Designing a minibinder against a bacterial CBS domain protein

The target was a bacterial CBS domain-containing protein. Its binding site was a largely helical surface, with a hydrophobic patch bordered by loops and charged side chains.

Target sequence: MSLMDDQLEEEQEIAKEQDAKGTSLSSDSFKFPINKIRKPSVIALDESTSLGDVVKLMQEKKIGSVVLTKSAELSGILTERDLLMKVLGLKDDWKSLKASDVMTVNPQTLREEDAIAYVLNNMHIGGYRHIPIVDEDEKPVGMVSIKDVVSWILDHFPQEITNLTGEPFRGKVSREGA

The starting binder had 66 residues and two helices: MKEEDEKDEKEEELRLFQLLYLIFKEYLEEEASSGGGDSDDEREELAALAVLLRVFEKMIKKLASQ

This is the structural model for those sequences.
């Protein structure tokens, strides 16, 4: 028995997986499940929560979106864009409105085991920048945004970017909070 | 046949990168038109999107020429 031999085999398998995934950007890259890019958590609030409380939470947590629930199941999503387009400058007494009054009702959702390509397709067809992730019981477990996909590509395929563009990307794209 | 399978895979990959190009181009245009800020973070995001569009465009050209 050799502990060193076991470690070497594991390291060799990890290196093979990284070589197959981390050096080439291809259609296979987008067949990976969403959990490769999904944020570890999402902020969920009951849909009857007041907009005043929703906005306060978004400001305190520095997040641009929340998911809304009814009986713990996903019922909607509310974003900073919804506030800008539906509330600010249009409604004087907005803090007492309920999230359900302005949220996007029954948004398209995905499961964390769905391929990343489904995220992109849903964003294209629906025009959404955020897709909630739910479990088997329709309970929210995460959220994925187009920024998350951008960050994932930049973080995991830097050599491919350099090879195709002739220069490295040195910046960092912030991932959007849930 | 293996040749037909490879052709189908190249066509699927071409369609995927065309879709990526469309999606990220629309996103770049929205970010550029709605972002009045001159922060370094916003400029880096726009630069990153532009780099990705170049990558997708070059991949599309490679796949279409095969």

All structures and outcomes below came from a structural model, so they are plausible predictions that no experiment has checked. Each candidate was made by editing the incumbent, the best design up to that point.

1. The first candidate was F24Y/E26A/L52F/R54L. Binder Phe24 and Leu52 had rested on the hydrophobic patch around target Val150 and Ile153, binder Arg54 had paired with target Glu167, and binder Glu26 had no regular partner. It came out behind the starting design in the prediction and could not be placed reliably. An added hydroxyl and a bulkier ring may have fitted the patch poorly.

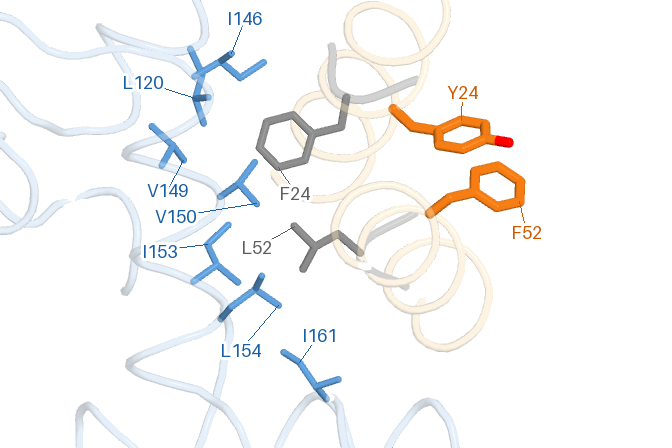
F24Y/L52F overlaid on the earlier pose near target Ile146, Val150 and Ile153, with old side chains gray, new ones orange and target residues blue. In every panel, a dashed line is a polar contact in that particular model; a bond that most other predictions lack is treated as absent in the text.

2. E13Q/L52W changed a glutamate lying against target Ser26 and the leucine covering target Val150, Ile153 and Leu154. The prediction put it about level with the incumbent, which stayed. The binder shifted, its tryptophan reaching target Leu25, Ile153, Phe157 and Glu160, while its Phe24 lost target Ile146. Gains and losses perhaps cancelled.

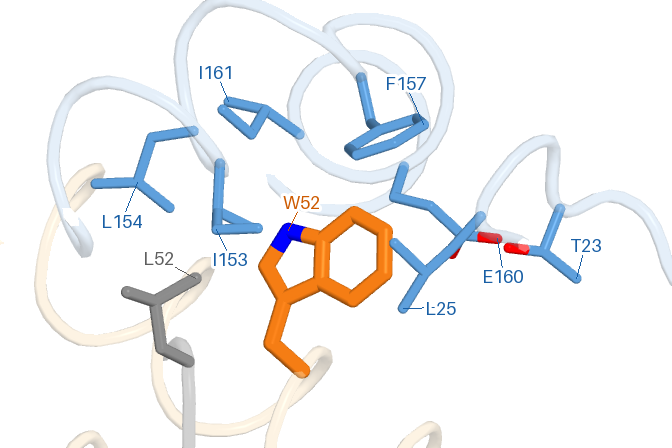
L52W with target Leu25, Ile153, Phe157 and Glu160.

3. E26W/A48I enlarged a glutamate with no lasting contact and an alanine that grazed target Leu154. This pair came out behind in the prediction. With no dependable binding pose, there were no contacts to show which edit was responsible.

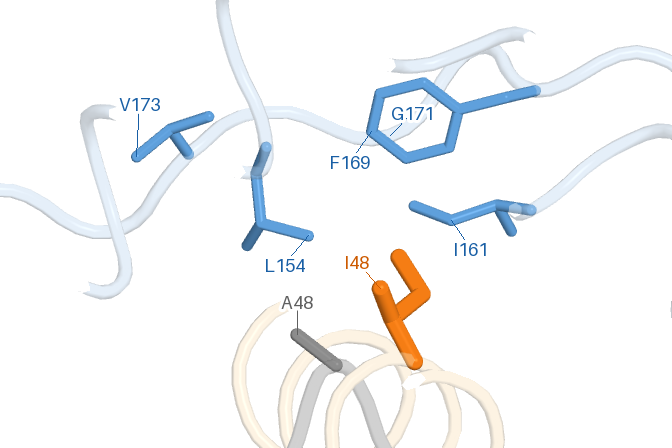
A48I near target Leu154, Ile161 and Phe169.

4. In R15F/D41E/A47R/M59K, only the methionine had been in regular reach of the target, brushing its Leu25, Glu160 and Leu164. The candidate came out ahead in the prediction and became the incumbent. Binder Lys59 formed a salt bridge with target Glu160 and a hydrogen bond to the backbone of target Leu25, while the other new residues made little or no contact. Lysine's charged tip offered a likely explanation, although that edit was never tested alone.

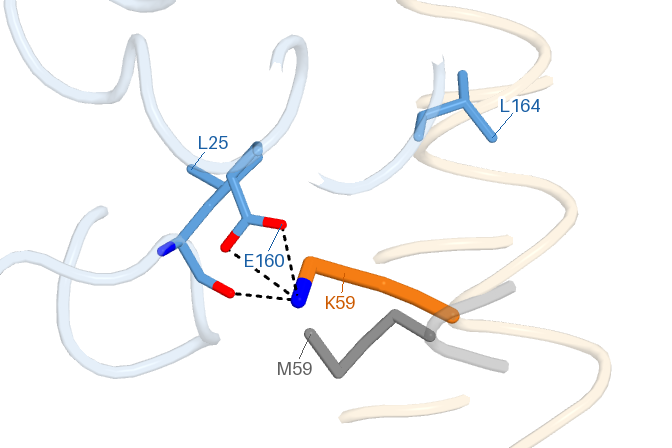
M59K with target Leu25, Glu160 and Leu164.

5. R47F/F56M altered two lightly engaged residues, an arginine by target Phe169 and a phenylalanine by target Leu25 and Ile153. In the prediction it fell far behind. The binder could not be positioned with confidence, and the faint original contacts did not explain so large a drop.

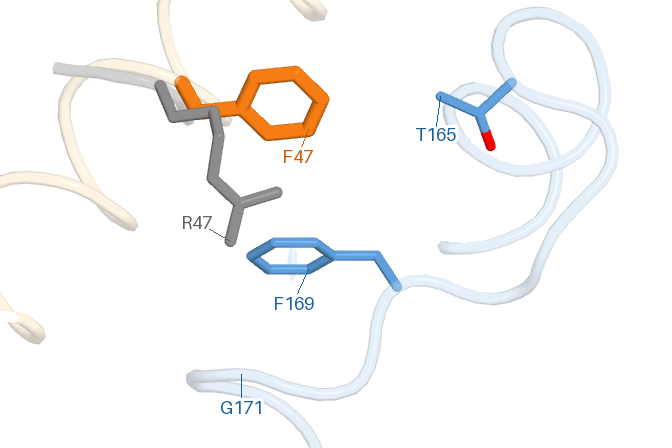
R47F near target Thr165, Phe169 and Gly171.

6. Next came E13V/L22F/R54H. The glutamate had leaned on target Ser26 and Ser27, the leucine on target His124 and the arginine on target Leu164. The result came out far behind in the prediction, with its placement uncertain. Disturbing several parts of the interface rim at once may have been too much.

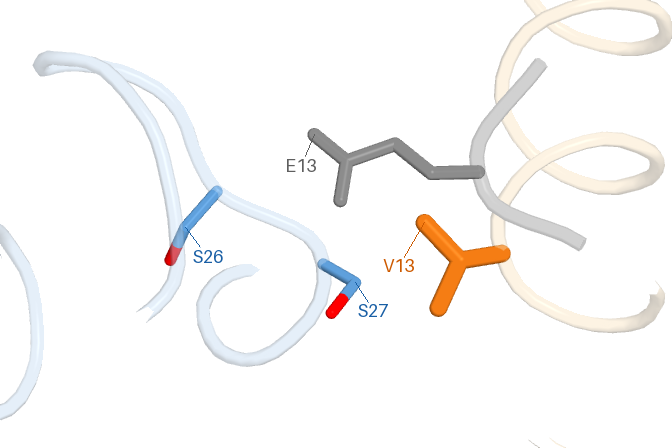
E13V beside target Ser26 and Ser27.

7. L22Y/K59Y put tyrosines in place of the leucine on target His124 and the lysine that held target Leu25 and Glu160. The prediction left it far behind the incumbent. No trustworthy pose emerged. Tyrosine cannot reproduce lysine's salt bridge, which may have mattered, but an aromatic ring at binder position 22 was also suspect.

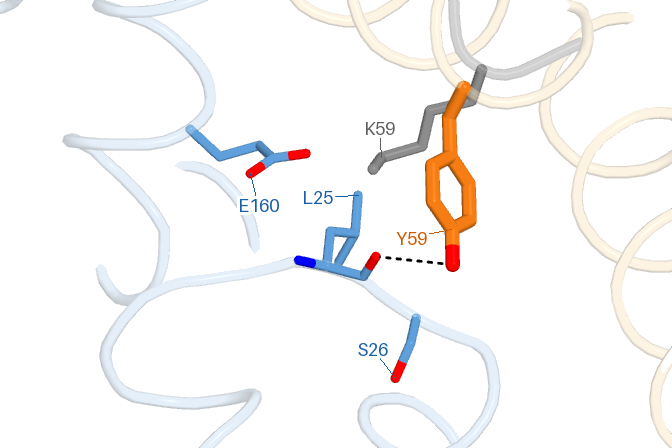
K59Y near target Leu25, Ser26 and Glu160.

8. L19Q/E29A/E45L replaced a leucine resting on target His124, a glutamate without a steady partner, and another glutamate just within reach of target Lys147 and Val173. It came out ahead in the prediction, and all three edits were kept. Binder Gln19 only skimmed target His124, and binder Leu45 lightly met target Lys147, Val150 and Val173. These contacts explained little, though leucine may have suited the edge of the hydrophobic patch better than a charge did.

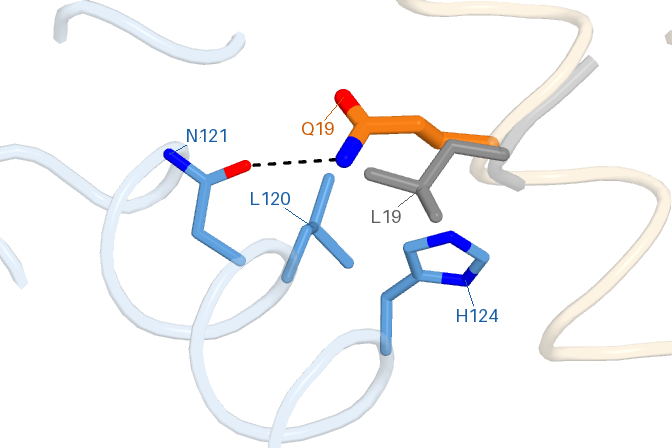
L19Q with target Leu120, Asn121 and His124.

9. E44Q/K59S neutralized a glutamate that brushed the target around Phe169 and Lys172, along with the lysine bonded to target Leu25 and Glu160. This candidate finished far behind in the prediction and had no reliable pose. Serine is short and uncharged, so the result again hinted that the lysine mattered, although the lost acid could have contributed.

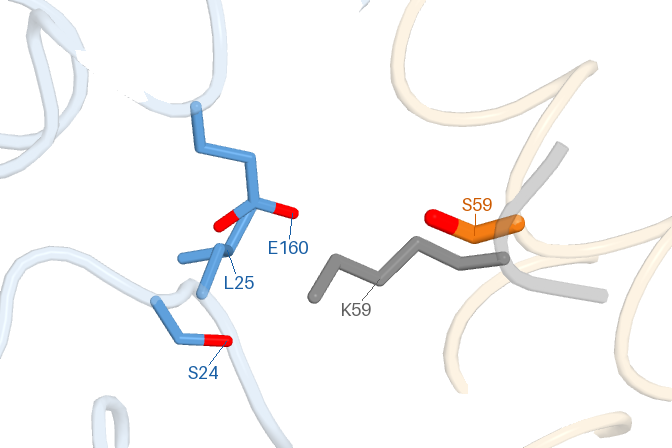
K59S near target Ser24, Leu25 and Glu160.

10. E13R/A48F reversed the charge beside target Ser26 and Ser27 and enlarged the alanine now seated on target Leu154 and Phe169. It came out far behind in the prediction. Binder Arg13 hydrogen-bonded to target Ser24, and binder Phe48 kept the alanine's partners while adding target Gly171. However, binder Phe17 lost target Ser26 and binder Lys59 lost its backbone hydrogen bond, suggesting that the gains came at the expense of the hold on that target loop.

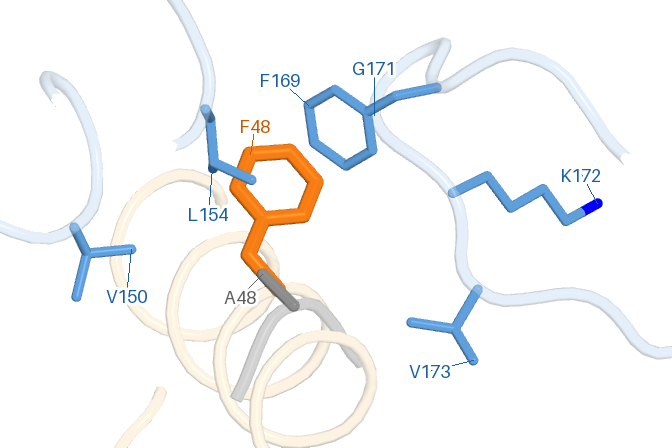
A48F with target Leu154, Phe169 and Gly171.

11. F24L/V51I/R54Y/K58R edited both helices. The phenylalanine had spanned target Ile146, Val150 and Ile153, the valine had met target Ile161, and both basic residues had lain on target Leu164. The prediction placed it far behind. Binder Ile51 added target Thr165 and binder Tyr54 stayed on target Leu164, but binder Arg58 loosened and binder Leu24 retained only target Ile146. Leucine was probably too small to replace the ring, though the lost salt bridge from binder Lys59 may also have counted.

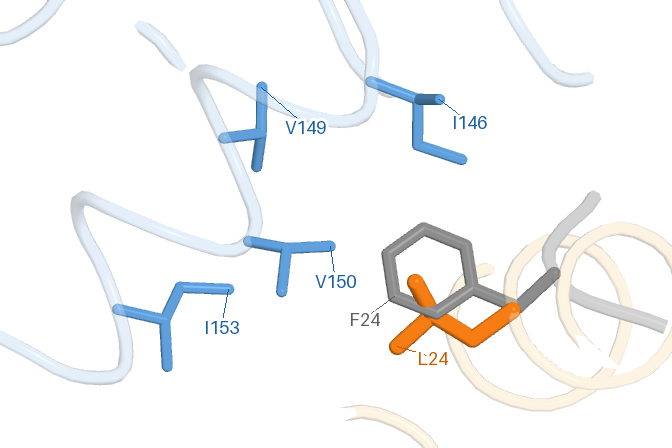
F24L with target Ile146, Val149, Val150 and Ile153.

12. E30W/L45Q swapped out a glutamate salt-bridged to target Arg129 and the leucine lightly touching target Lys147, Val150 and Val173. The pair trailed far behind in the prediction. Tryptophan lay against target Arg129 without balancing its charge, and glutamine found no consistent partner. Either loss could have been costly.

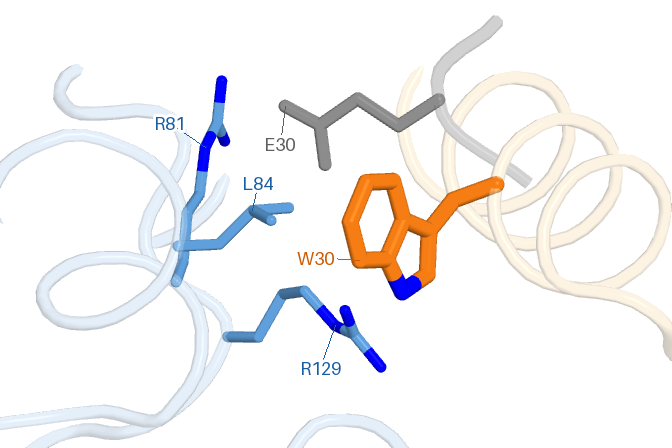
E30W with target Arg81, Leu84 and Arg129.

13. L20V/E30Q shortened the leucine on target Phe30 and Leu120 and turned the glutamate paired with target Arg129 into an amide. It came out behind in the prediction. Valine kept the leucine's partners, whereas glutamine hardly reached the arginine. The missing charge fitted both results at binder position 30, but binder Leu16 also slipped off target Phe30.

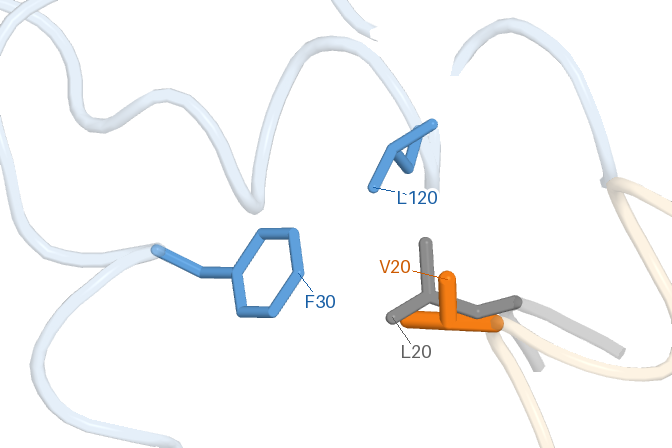
L20V beside target Phe30 and Leu120.

14. L16Y/A48I changed the leucine against target Ser27 and Phe30 and the alanine against target Leu154 and Phe169. In the prediction, this one landed far behind. Of those target partners, tyrosine kept only Ser27 and isoleucine only Leu154, and binder Leu52 and Lys58 lost contacts too. The new shapes may have kept the helices from seating closely.

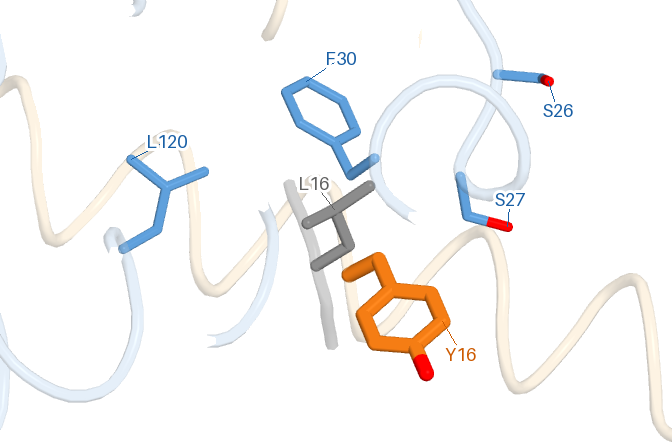
L16Y with target Ser26, Ser27, Phe30 and Leu120.

15. E9K/A48L combined a charge reversal at a position without stable contacts with another replacement of the alanine on target Leu154 and Phe169. The candidate came out ahead in the prediction and took over as incumbent. Binder Lys9 remained free, while binder Leu48 settled on target Lys147 and Leu154. The pose shifted, bringing binder Phe17 onto target Phe157 and binder Phe24 onto target Leu120 as binder Glu13 let go. Leucine, which branches farther from the backbone than isoleucine and is smaller than phenylalanine, may have fitted better than either, though the companion edits differed.

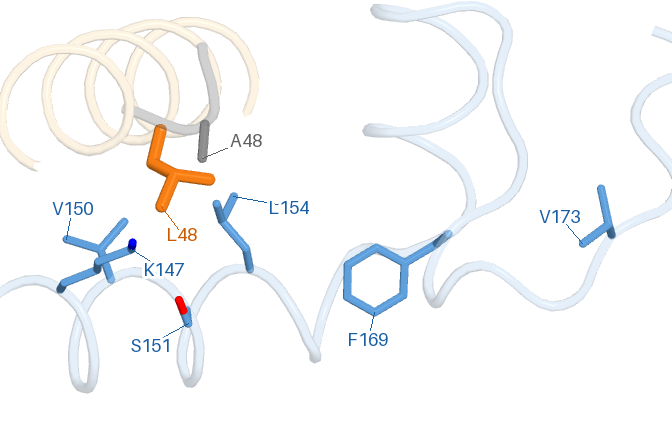
A48L with target Lys147, Val150, Leu154 and Phe169.

16. V51L/V55I lengthened two valines, the first only grazing target Leu154, Ile161 and Leu164, the second resting on target Phe157. The prediction put it ahead, and both edits were retained. Binder Leu51 now pressed against the residues that valine had grazed, and binder Ile55 reached target Glu160 as well as Phe157. An extra carbon apiece probably filled space at the interface.

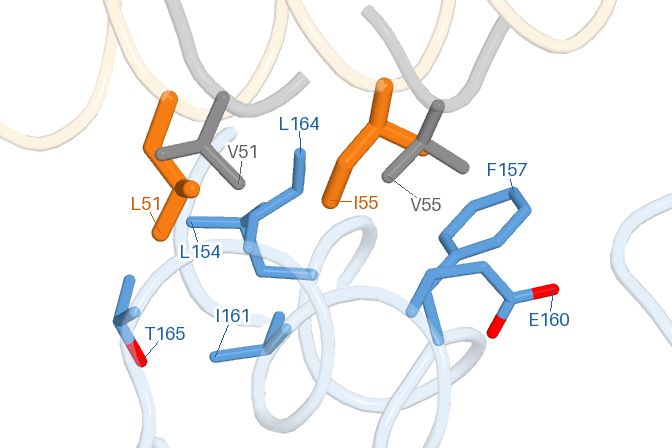
V51L/V55I with target Leu154, Phe157, Glu160, Ile161 and Leu164.

Candidate 16 was the best design overall, far ahead of the start in the prediction and with a confidently modelled interface. It carried E9K/R15F/L19Q/E29A/D41E/E45L/A47R/A48L/V51L/V55I/M59K.

Final sequence: MKEEDEKDKKEEELFLFQQLYLIFKEYLAEEASSGGGDSDEERELLRLLALLLRIFEKKIKKLASQ

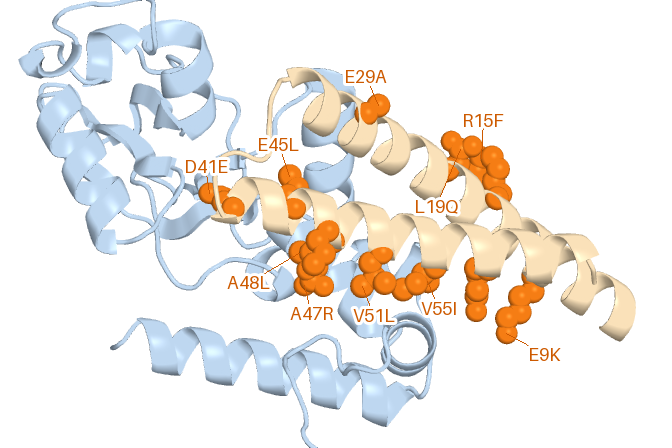
The final complex, with the target pale blue, the binder pale orange and side chains that differ from the start as orange spheres.

Above all, the predictions favored a closely fitted hydrophobic face across both helices. On the first, binder Phe24 covered target Leu120, Ile146, Val150 and Ile153, binder Leu16 and Leu20 met target Phe30, and binder Phe17 joined target Leu25 and Phe157. On the second, they favored medium aliphatic side chains: binder Leu45, Leu48, Leu51, Leu52 and Ile55 lined the target surface from Ile146 to Leu164.

At the rim, they favored matched polar groups. Binder Tyr27 hydrogen-bonded to the backbone of target Met123 and Tyr128. Target Arg129 was met by an acid, initially binder Glu30 and finally binder Glu31, which also paired with target Arg81. Lysine was favored at binder position 59, although its bonds to target Leu25 and Glu160 were not among the final contacts.

The things to avoid were less certain, because every edit came with others. The predictions went against candidates that replaced binder Phe24 or Lys59, removed the acid at position 30, put aromatic rings at 16 or 22, or placed isoleucine or phenylalanine at 48. They favored modest additions that filled gaps while preserving the aromatic core and complementary charges around it.